# Side-chain requirements at a minibinder interface with a nonstructural protein

A glutamate in a strand of the target, a nonstructural protein, meets the starting minibinder in two ways: its backbone pairs with a binder strand, and its side chain forms a salt bridge with a binder helix.

Target sequence, possibly a single domain: MKYPIYVIRDIKTTYLTPTIDFNDASAMRNFSHVLKQEGSVLHSSPQDYSLWKIGVFDNETGDLENMLPELVMEGSSVPQE

Starting binder, 83 residues: SSGGGRKLRLVAVKVYREEKIMQFKFEDEQGRIAAAIYLEMDPDDVDEEKFIRRLRKVLERKGVSAEEAERLAREALARVKAQ

Modelled complex:
Amino acid sequence: MKYPIYVIRDIKTTYLTPTIDFNDASAMRNFSHVLKQEGSVLHSSPQDYSLWKIGVFDNETGDLENMLPELVMEGSSVPQE
Amino acid sequence: SSGGGRKLRLVAVKVYREEKIMQFKFEDEQGRIAAAIYLEMDPDDVDEEKFIRRLRKVLERKGVSAEEAERLAREALARVKAQ
Repeated sequence: MKYPIYVIRDIKTTYLTPTIDFNDASAMRNFSHVLKQEGSVLHSSPQDYSLWKIGVFDNETGDLENMLPELVMEGSSVPQE
Repeated sequence: SSGGGRKLRLVAVKVYREEKIMQFKFEDEQGRIAAAIYLEMDPDDVDEEKFIRRLRKVLERKGVSAEEAERLAREALARVKAQ
């Protein structure tokens, strides 16, 4: 199966560790959950973060497939509280 | 100010009914995705005032004028209602 690869971009520093998810809906929900977590640095400055799709992982071949990074959602679209 | 606002175009509306989330993508004049908005809301029971406010907030942060952000947000709302 092929799984999209996502990263969180911090506009002020760098990209965070990539993760694999099933689809954009799942990745967006997980990202929004992290942004809502009180005590995380992402929660205090959600406008500095965005979610991007950067590739595809094929778990049958082990291949990593590049793609032009695609903006999935802005951190600023997640409500605080 | 309003007359100097960035120009964006709504290019994608994706509704995930079971998850009760929506995604909206906007392109700039160069055809690049310049804004991608996530909204947790039941697409079959939209709070229109909240919907418009949420989309406008992100669009205005991206440099879109308040007037144009309202127009784009209402366009997005109409697309959701048509689905």

This glutamate is Glu74, and its binder partners are Ala36 and Lys62, respectively. The site also takes in the rest of the target strand from Glu70, the nearby Ser76, Ser77 and Pro79, and a helix bearing Ala25, Met28, Arg29 and Ser32. All structures and binding outcomes here are predicted rather than measured.

## Round 1: p.Arg61Leu

With p.Arg61Leu on the binder, predicted affinity increases relative to the starting design. The arginine, in the first helix, rests against target Gln47, whereas leucine only grazes target Ser76, and binder Val58 loses contact with target Ser77. These sparser contacts do not explain the gain. The edit is carried forward.

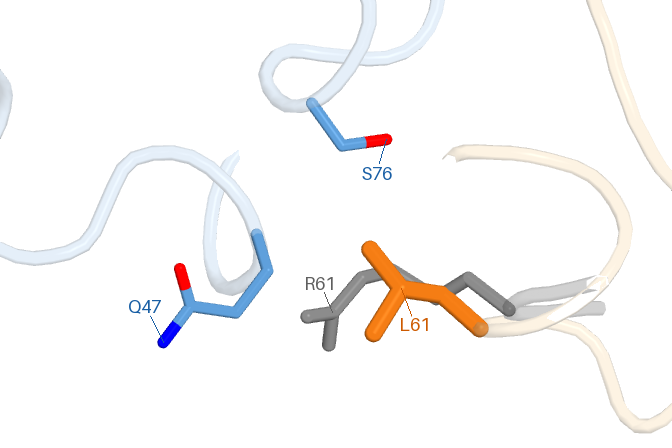
Binder edit p.Arg61Leu near target Gln47 and Ser76, with the old side chain gray, the new one orange and target residues blue. Dashes in these pictures mark polar contacts in a single prediction; only those that persist from model to model count as bonds in the text.

## Round 2: p.Tyr38His

The edit p.Tyr38His appears detrimental to predicted binding and is dropped. Tyrosine, on the third strand, lies against target Met28, Ser32 and Met73. Histidine keeps both methionine contacts and the backbone hydrogen bond to target Ser77, but exchanges packing on Ser32 for a hydrogen bond. Its more polar ring may be a poor neighbor for the methionines.

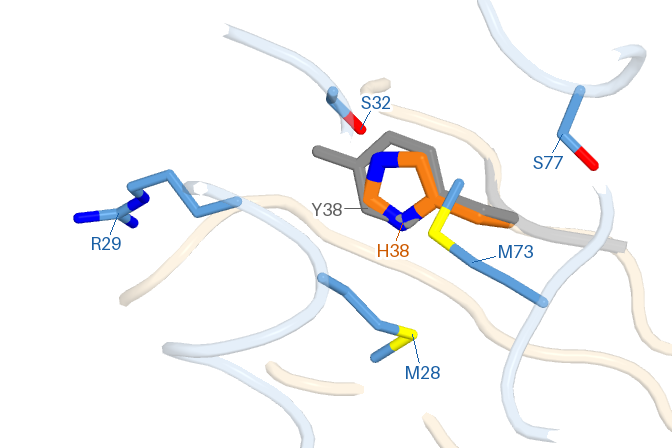
Edit p.Tyr38His among target Met28, Ser32, Met73 and Ser77.

## Round 3: p.Arg54Gln

For p.Arg54Gln, modelled binding is essentially unaltered, and arginine stays. From the first helix, arginine hydrogen-bonds to the backbone of target Ser77 and leans on Pro79, while glutamine scarcely reaches either. A new hydrogen bond from binder Lys57 to the backbone of target Ser76 may compensate.

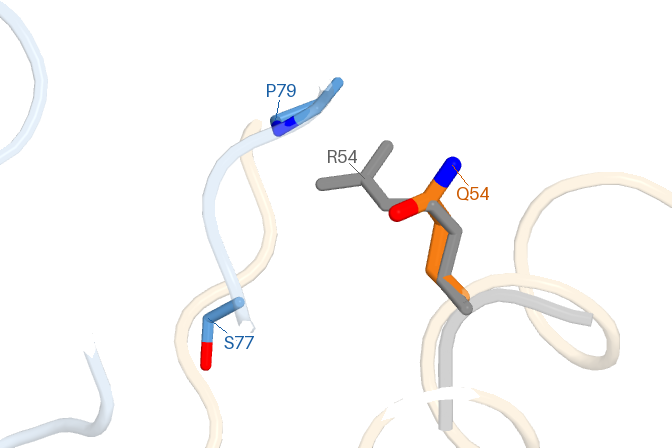
Edit p.Arg54Gln beside target Ser77 and Pro79.

## Round 4: p.Ala36Pro

The edit p.Ala36Pro is strongly unfavorable for predicted binding and is discarded. Alanine, on the third strand, sits against target Leu71 and Met73 and shares a backbone hydrogen bond with Glu74. The variant cannot be placed reliably on the target. Proline lacks an amide hydrogen and constrains the backbone, so it probably disrupts the strand pairing.

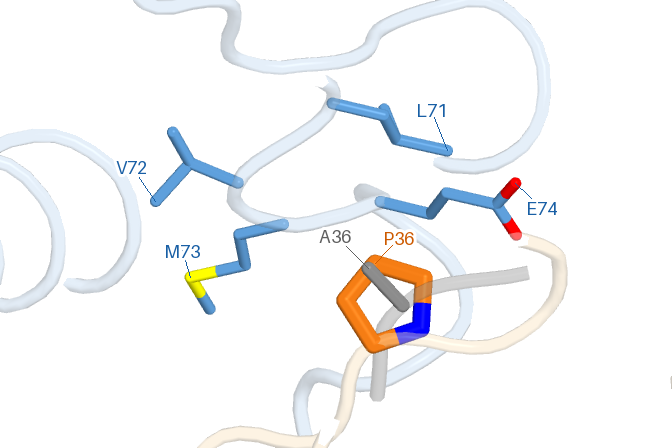
Edit p.Ala36Pro beside target Leu71 through Glu74.

## Round 5: p.Glu19Arg

Swapping in p.Glu19Arg yields a binder predicted to be weaker, so glutamate remains. This loop position keeps its backbone hydrogen bond to target Arg29 and gains packing against target Ala25 and Ser26. However, it now sets a positive charge near Arg29, and binder Ala36 loses a hydrogen bond to target Glu74. Repulsion plausibly outweighs the added packing.

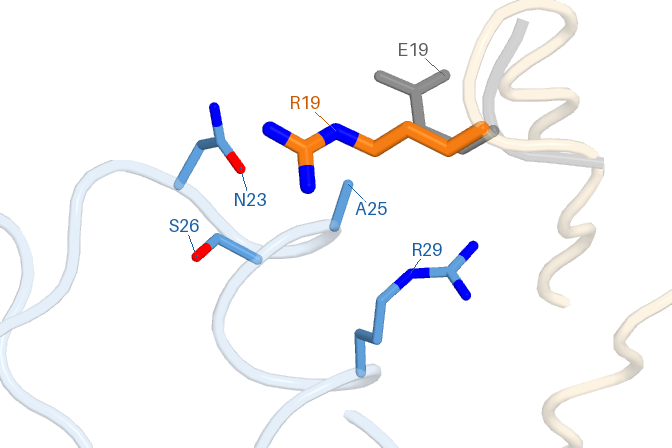
Edit p.Glu19Arg near target Ala25, Ser26 and Arg29.

## Round 6: p.Gln23His

With p.Gln23His, computed affinity decreases relative to the best design so far, and the edit is dropped. At this second-strand position, both residues touch target Met28 and hydrogen-bond to the backbone of target Val72, so the contacts leave the decline unexplained.

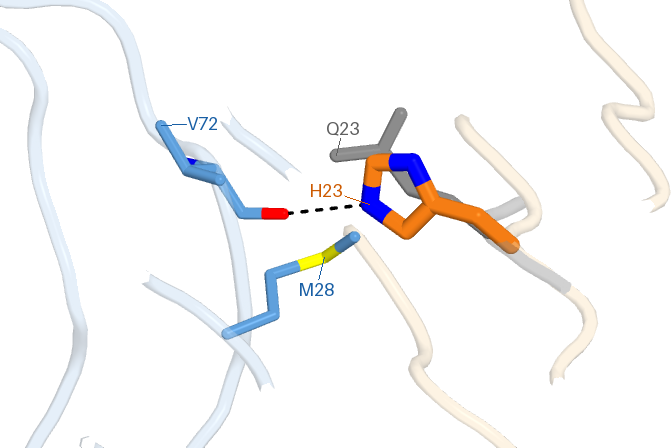
Edit p.Gln23His with target Met28 and Val72.

## Round 7: p.Ala35Val

The edit p.Ala35Val appears beneficial to modelled binding and is kept. Both residues only brush target Leu71 and Glu74, and binder Ala36 loses a hydrogen bond to Glu74, so the interface offers no evident cause. Valine, being β-branched, favors extended backbones and may steady the third strand.

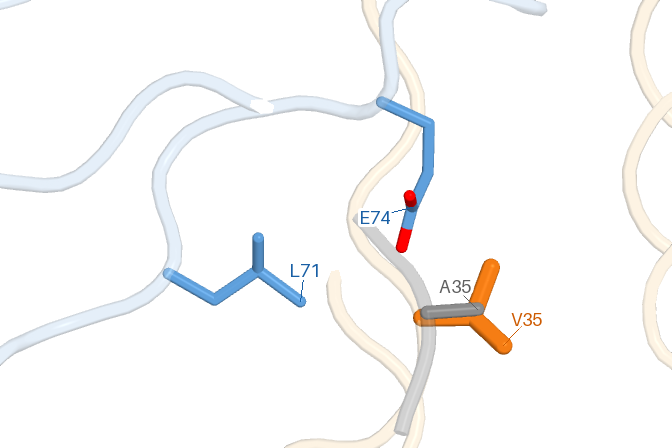
Edit p.Ala35Val near target Leu71 and Glu74.

## Round 8: p.Tyr38Ala

The prediction for p.Tyr38Ala is roughly unchanged binding, and the edit is not adopted in this round. Alanine gives up tyrosine's contacts with target Met28 and Ser32 but retains Met73 and the backbone bond to Ser77. Meanwhile, binder Ile21 gains packing against target Met28 and Arg29, and binder Lys25 bonds to the backbone of target Leu71. These gains may explain why removing the ring is tolerated although histidine is not.

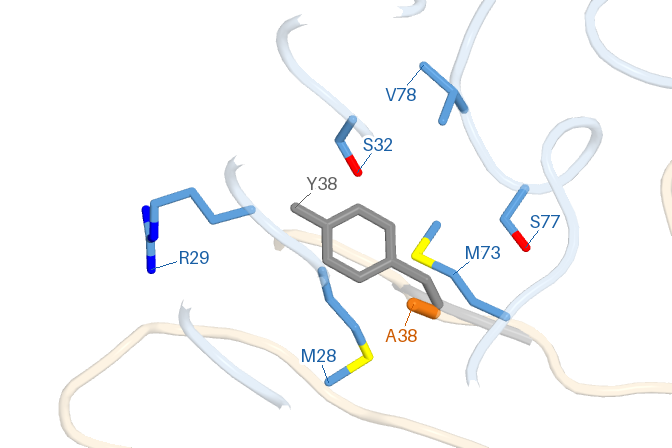
Edit p.Tyr38Ala among target Met28, Ser32, Met73 and Ser77.

## Round 9: p.Tyr38Ala, p.Glu40Leu and p.Ala66Pro

Together, p.Tyr38Ala, p.Glu40Leu and p.Ala66Pro are favorable for predicted binding, and all three are carried forward. Ala38 again releases target Met28 and Ser32. On the same strand, Leu40 trades a salt bridge with target Lys36 for a glancing contact with Ser32. Position 66, in the second helix, has no lasting target contact before or after.

Elsewhere, binder Ile21, Lys25 and Val58 gain contacts with target Met28, Leu71 and Ser76, respectively, while binder Ala36 loses target Val72. Since p.Tyr38Ala alone is neutral, the gain presumably involves one or both of the other edits, but neither can be credited individually.

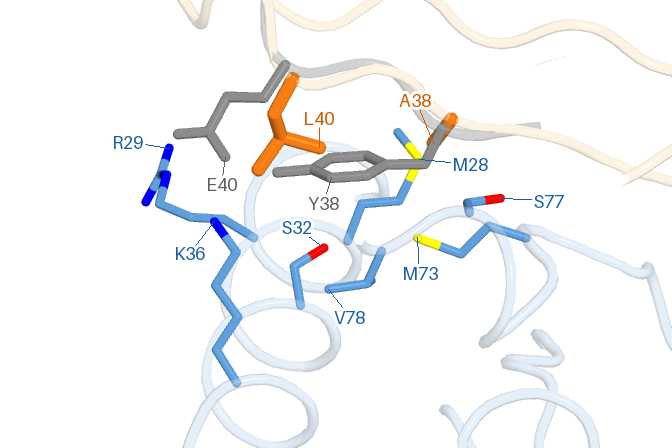
Edits p.Tyr38Ala and p.Glu40Leu with target Met28, Ser32, Lys36 and Met73.

## Round 10: p.Ser2Pro

Introducing p.Ser2Pro gives a binder predicted to be stronger, which becomes the best design so far. Neither residue in this N-terminal loop engages the target consistently. Proline might restrict the flexible tail, but no contact accounts for the result.

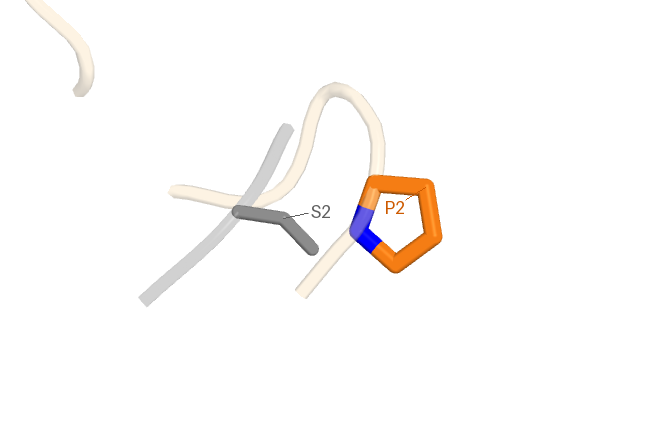
Edit p.Ser2Pro, with the old binder laid onto the new pose and no target residue close enough to draw.

## Round 11: p.Lys20Arg

With p.Lys20Arg, expected affinity about matches that of the best design so far, and lysine stays. This second-strand lysine only skims target Arg29. Arginine preserves the charge and makes no persistent contact, so little changes at the interface.

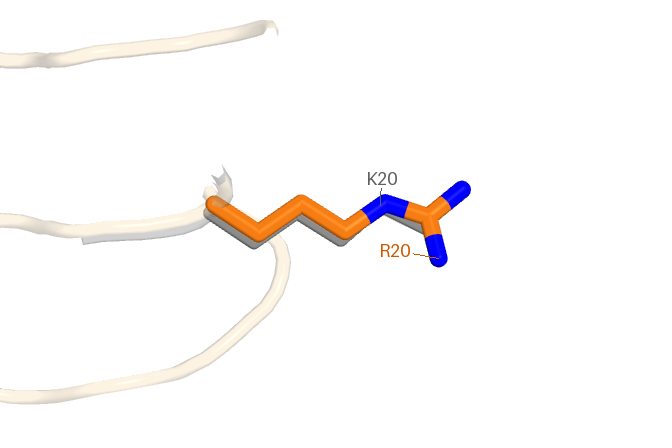
Edit p.Lys20Arg, with no target residue close enough to draw.

## Round 12: p.Arg54Trp

The edit p.Arg54Trp appears severely detrimental to computed binding and is rejected. Arginine here rests on target Pro79 alone, while tryptophan covers Ser77, Val78 and Pro79 and hydrogen-bonds to the Ser77 backbone. Binder Leu40 also settles against target Ser32, but binder Ile33 and Val58 lose target Leu71 and Glu74, respectively. The bulky indole may win its local contacts by levering the binder away from the target strand.

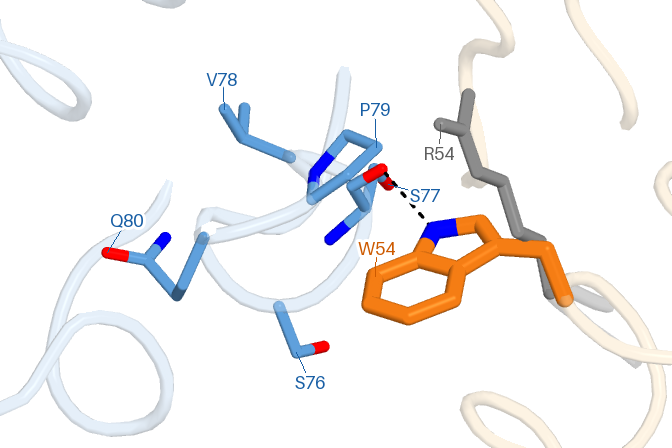
Edit p.Arg54Trp beside target Ser76 through Gln80.

## Round 13: p.Lys20Ile

For p.Lys20Ile, modelled binding is greatly impaired, and the edit is discarded. No dependable arrangement of the complex emerges. Lysine's marginal contact with target Arg29 cannot explain so large an effect, particularly as arginine loses that contact without penalty.

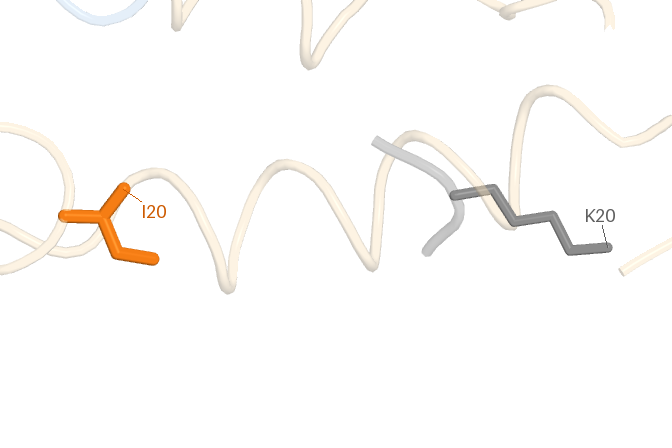
Edit p.Lys20Ile laid onto the earlier design's pose, with no target residue close enough to draw.

## Round 14: p.Tyr16Val, p.Ile21Met and p.Ala36Tyr

The combination of p.Tyr16Val, p.Ile21Met and p.Ala36Tyr is highly unfavorable for predicted binding, and none is kept. Beforehand, binder Tyr16 and Ile21, on the first and second strands, cover target Ala25 and Met28, while Ala36 adjoins target Leu71 and Glu74. Afterward, the binder's position is uncertain. Tyrosine may crowd the paired strands, but the three effects cannot be separated.

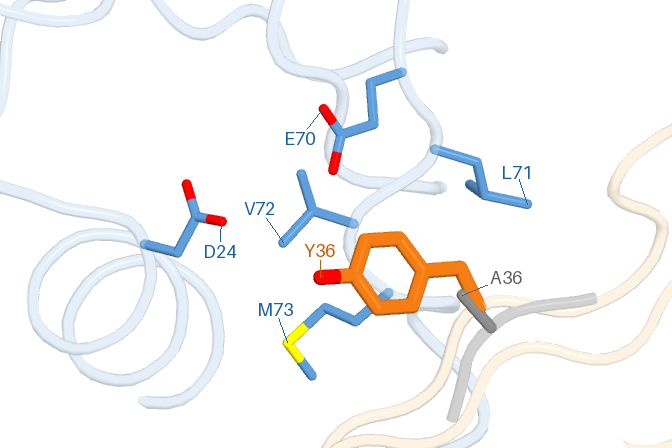
Edit p.Ala36Tyr laid onto the earlier design's pose, near target Asp24 and Glu70 through Met73.

## Round 15: p.Ala36Phe

Swapping in p.Ala36Phe leaves a binder predicted to be far weaker, so alanine remains. Alanine's close fit against target Leu71 and Glu74 gives way to a complex with no well-defined geometry. An aromatic ring probably cannot fit where the backbones meet, which could also account for the preceding round.

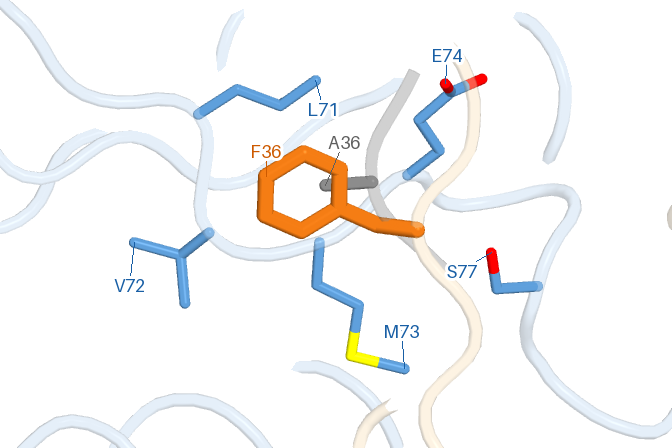
Edit p.Ala36Phe beside target Leu71 through Glu74 and Ser77.

## Round 16: p.Tyr16Leu

With p.Tyr16Leu, computed affinity is about level with the best design so far, and tyrosine is retained. Leucine hardly reaches target Ala25 and Met28, on which the ring rests, and binder Gln23 also stops packing against Met28. These particular contacts seem to contribute little.

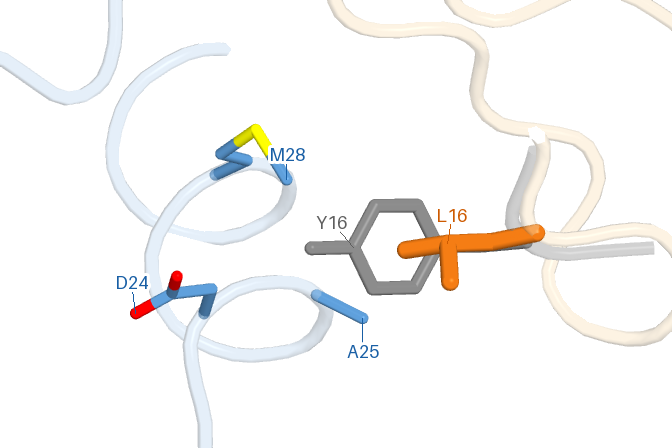
Edit p.Tyr16Leu near target Asp24, Ala25 and Met28.

## Round 17: p.Leu40Ala

The edit p.Leu40Ala appears harmful to predicted binding and is dropped. Leucine lightly touches target Arg29 and Ser32, whereas alanine holds no contact, and binder Ile21 loses target Ala25. The larger side chain may help seat the binder's sheet against the target helix.

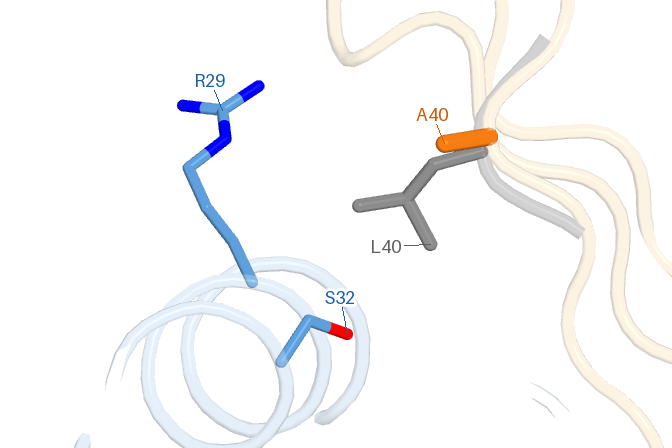
Edit p.Leu40Ala near target Arg29 and Ser32.

## Round 18: p.Lys20Trp

The prediction for p.Lys20Trp is essentially unaltered binding, and lysine again stays. Tryptophan, like lysine, merely grazes target Arg29. Neither lost charge nor added hydrophobic bulk therefore seems to explain the isoleucine result.

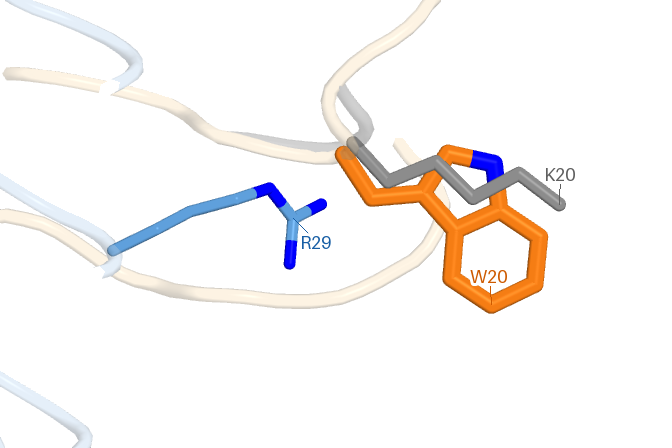
Edit p.Lys20Trp near target Arg29.

## Round 19: p.Val58Ala

The edit p.Val58Ala is unfavorable for modelled binding and is not kept. Valine, in the first helix, presses against target Glu74 and Ser76, while alanine only brushes Ser76 and Ser77. Binder Ile37 picks up target Glu74 and Ser77, and binder Leu61 picks up Ser76, but binder Ile33 loses target Leu71. This repacking apparently fails to replace valine's contribution.

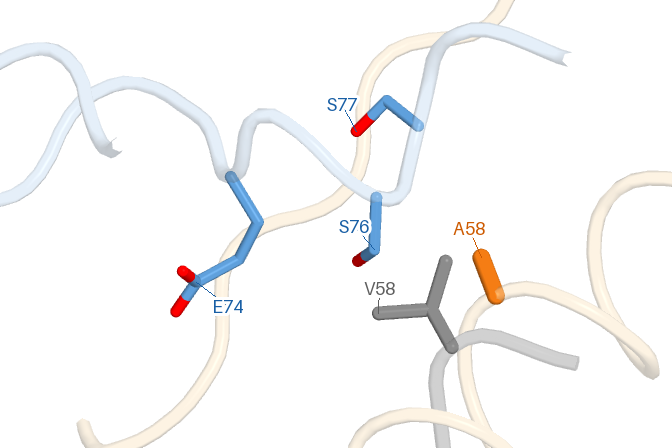
Edit p.Val58Ala with target Glu74, Ser76 and Ser77.

## The final design and the target's preferences

The best design overall comes from round 10 and is predicted to bind far better than the start, with a confidently modelled interface. It carries p.Ser2Pro, p.Ala35Val, p.Tyr38Ala, p.Glu40Leu, p.Arg61Leu and p.Ala66Pro.

Final sequence: SPGGGRKLRLVAVKVYREEKIMQFKFEDEQGRIAVAIALLMDPDDVDEEKFIRRLRKVLELKGVSPEEAERLAREALARVKAQ

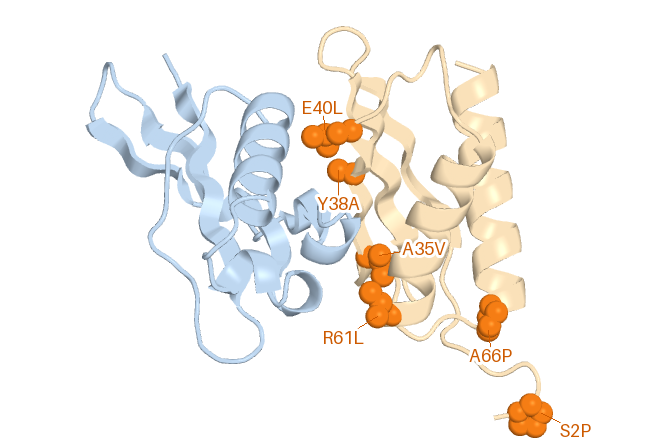
The final complex, with the target pale blue, the binder pale orange and side chains that differ from the start as orange spheres.

The predictions favor a binder strand paired with target Glu74 through a small residue with a free backbone amide, here Ala36. Around it, binder Lys25 and Lys62 form salt bridges with target Glu70 and Glu74, Ile33 covers target Leu71, and Val58 meets target Glu74 and Ser76. Binder Gln23 links the target strand to the target helix, where the binder's Tyr16 and Ile21 supply hydrophobic packing.

At the binder's margins, the predictions prefer valine at 35, leucine at 40 and 61, and proline at 2, although these make little or no target contact. They tolerate leucine at 16, arginine or tryptophan at 20, tyrosine or alanine at 38, and glutamine at 54. They disfavor histidine at 23 or 38, alanine at 40 or 58, and arginine at 19 beside target Arg29. They weigh most heavily against proline or an aromatic ring at 36, tryptophan at 54 and isoleucine at 20.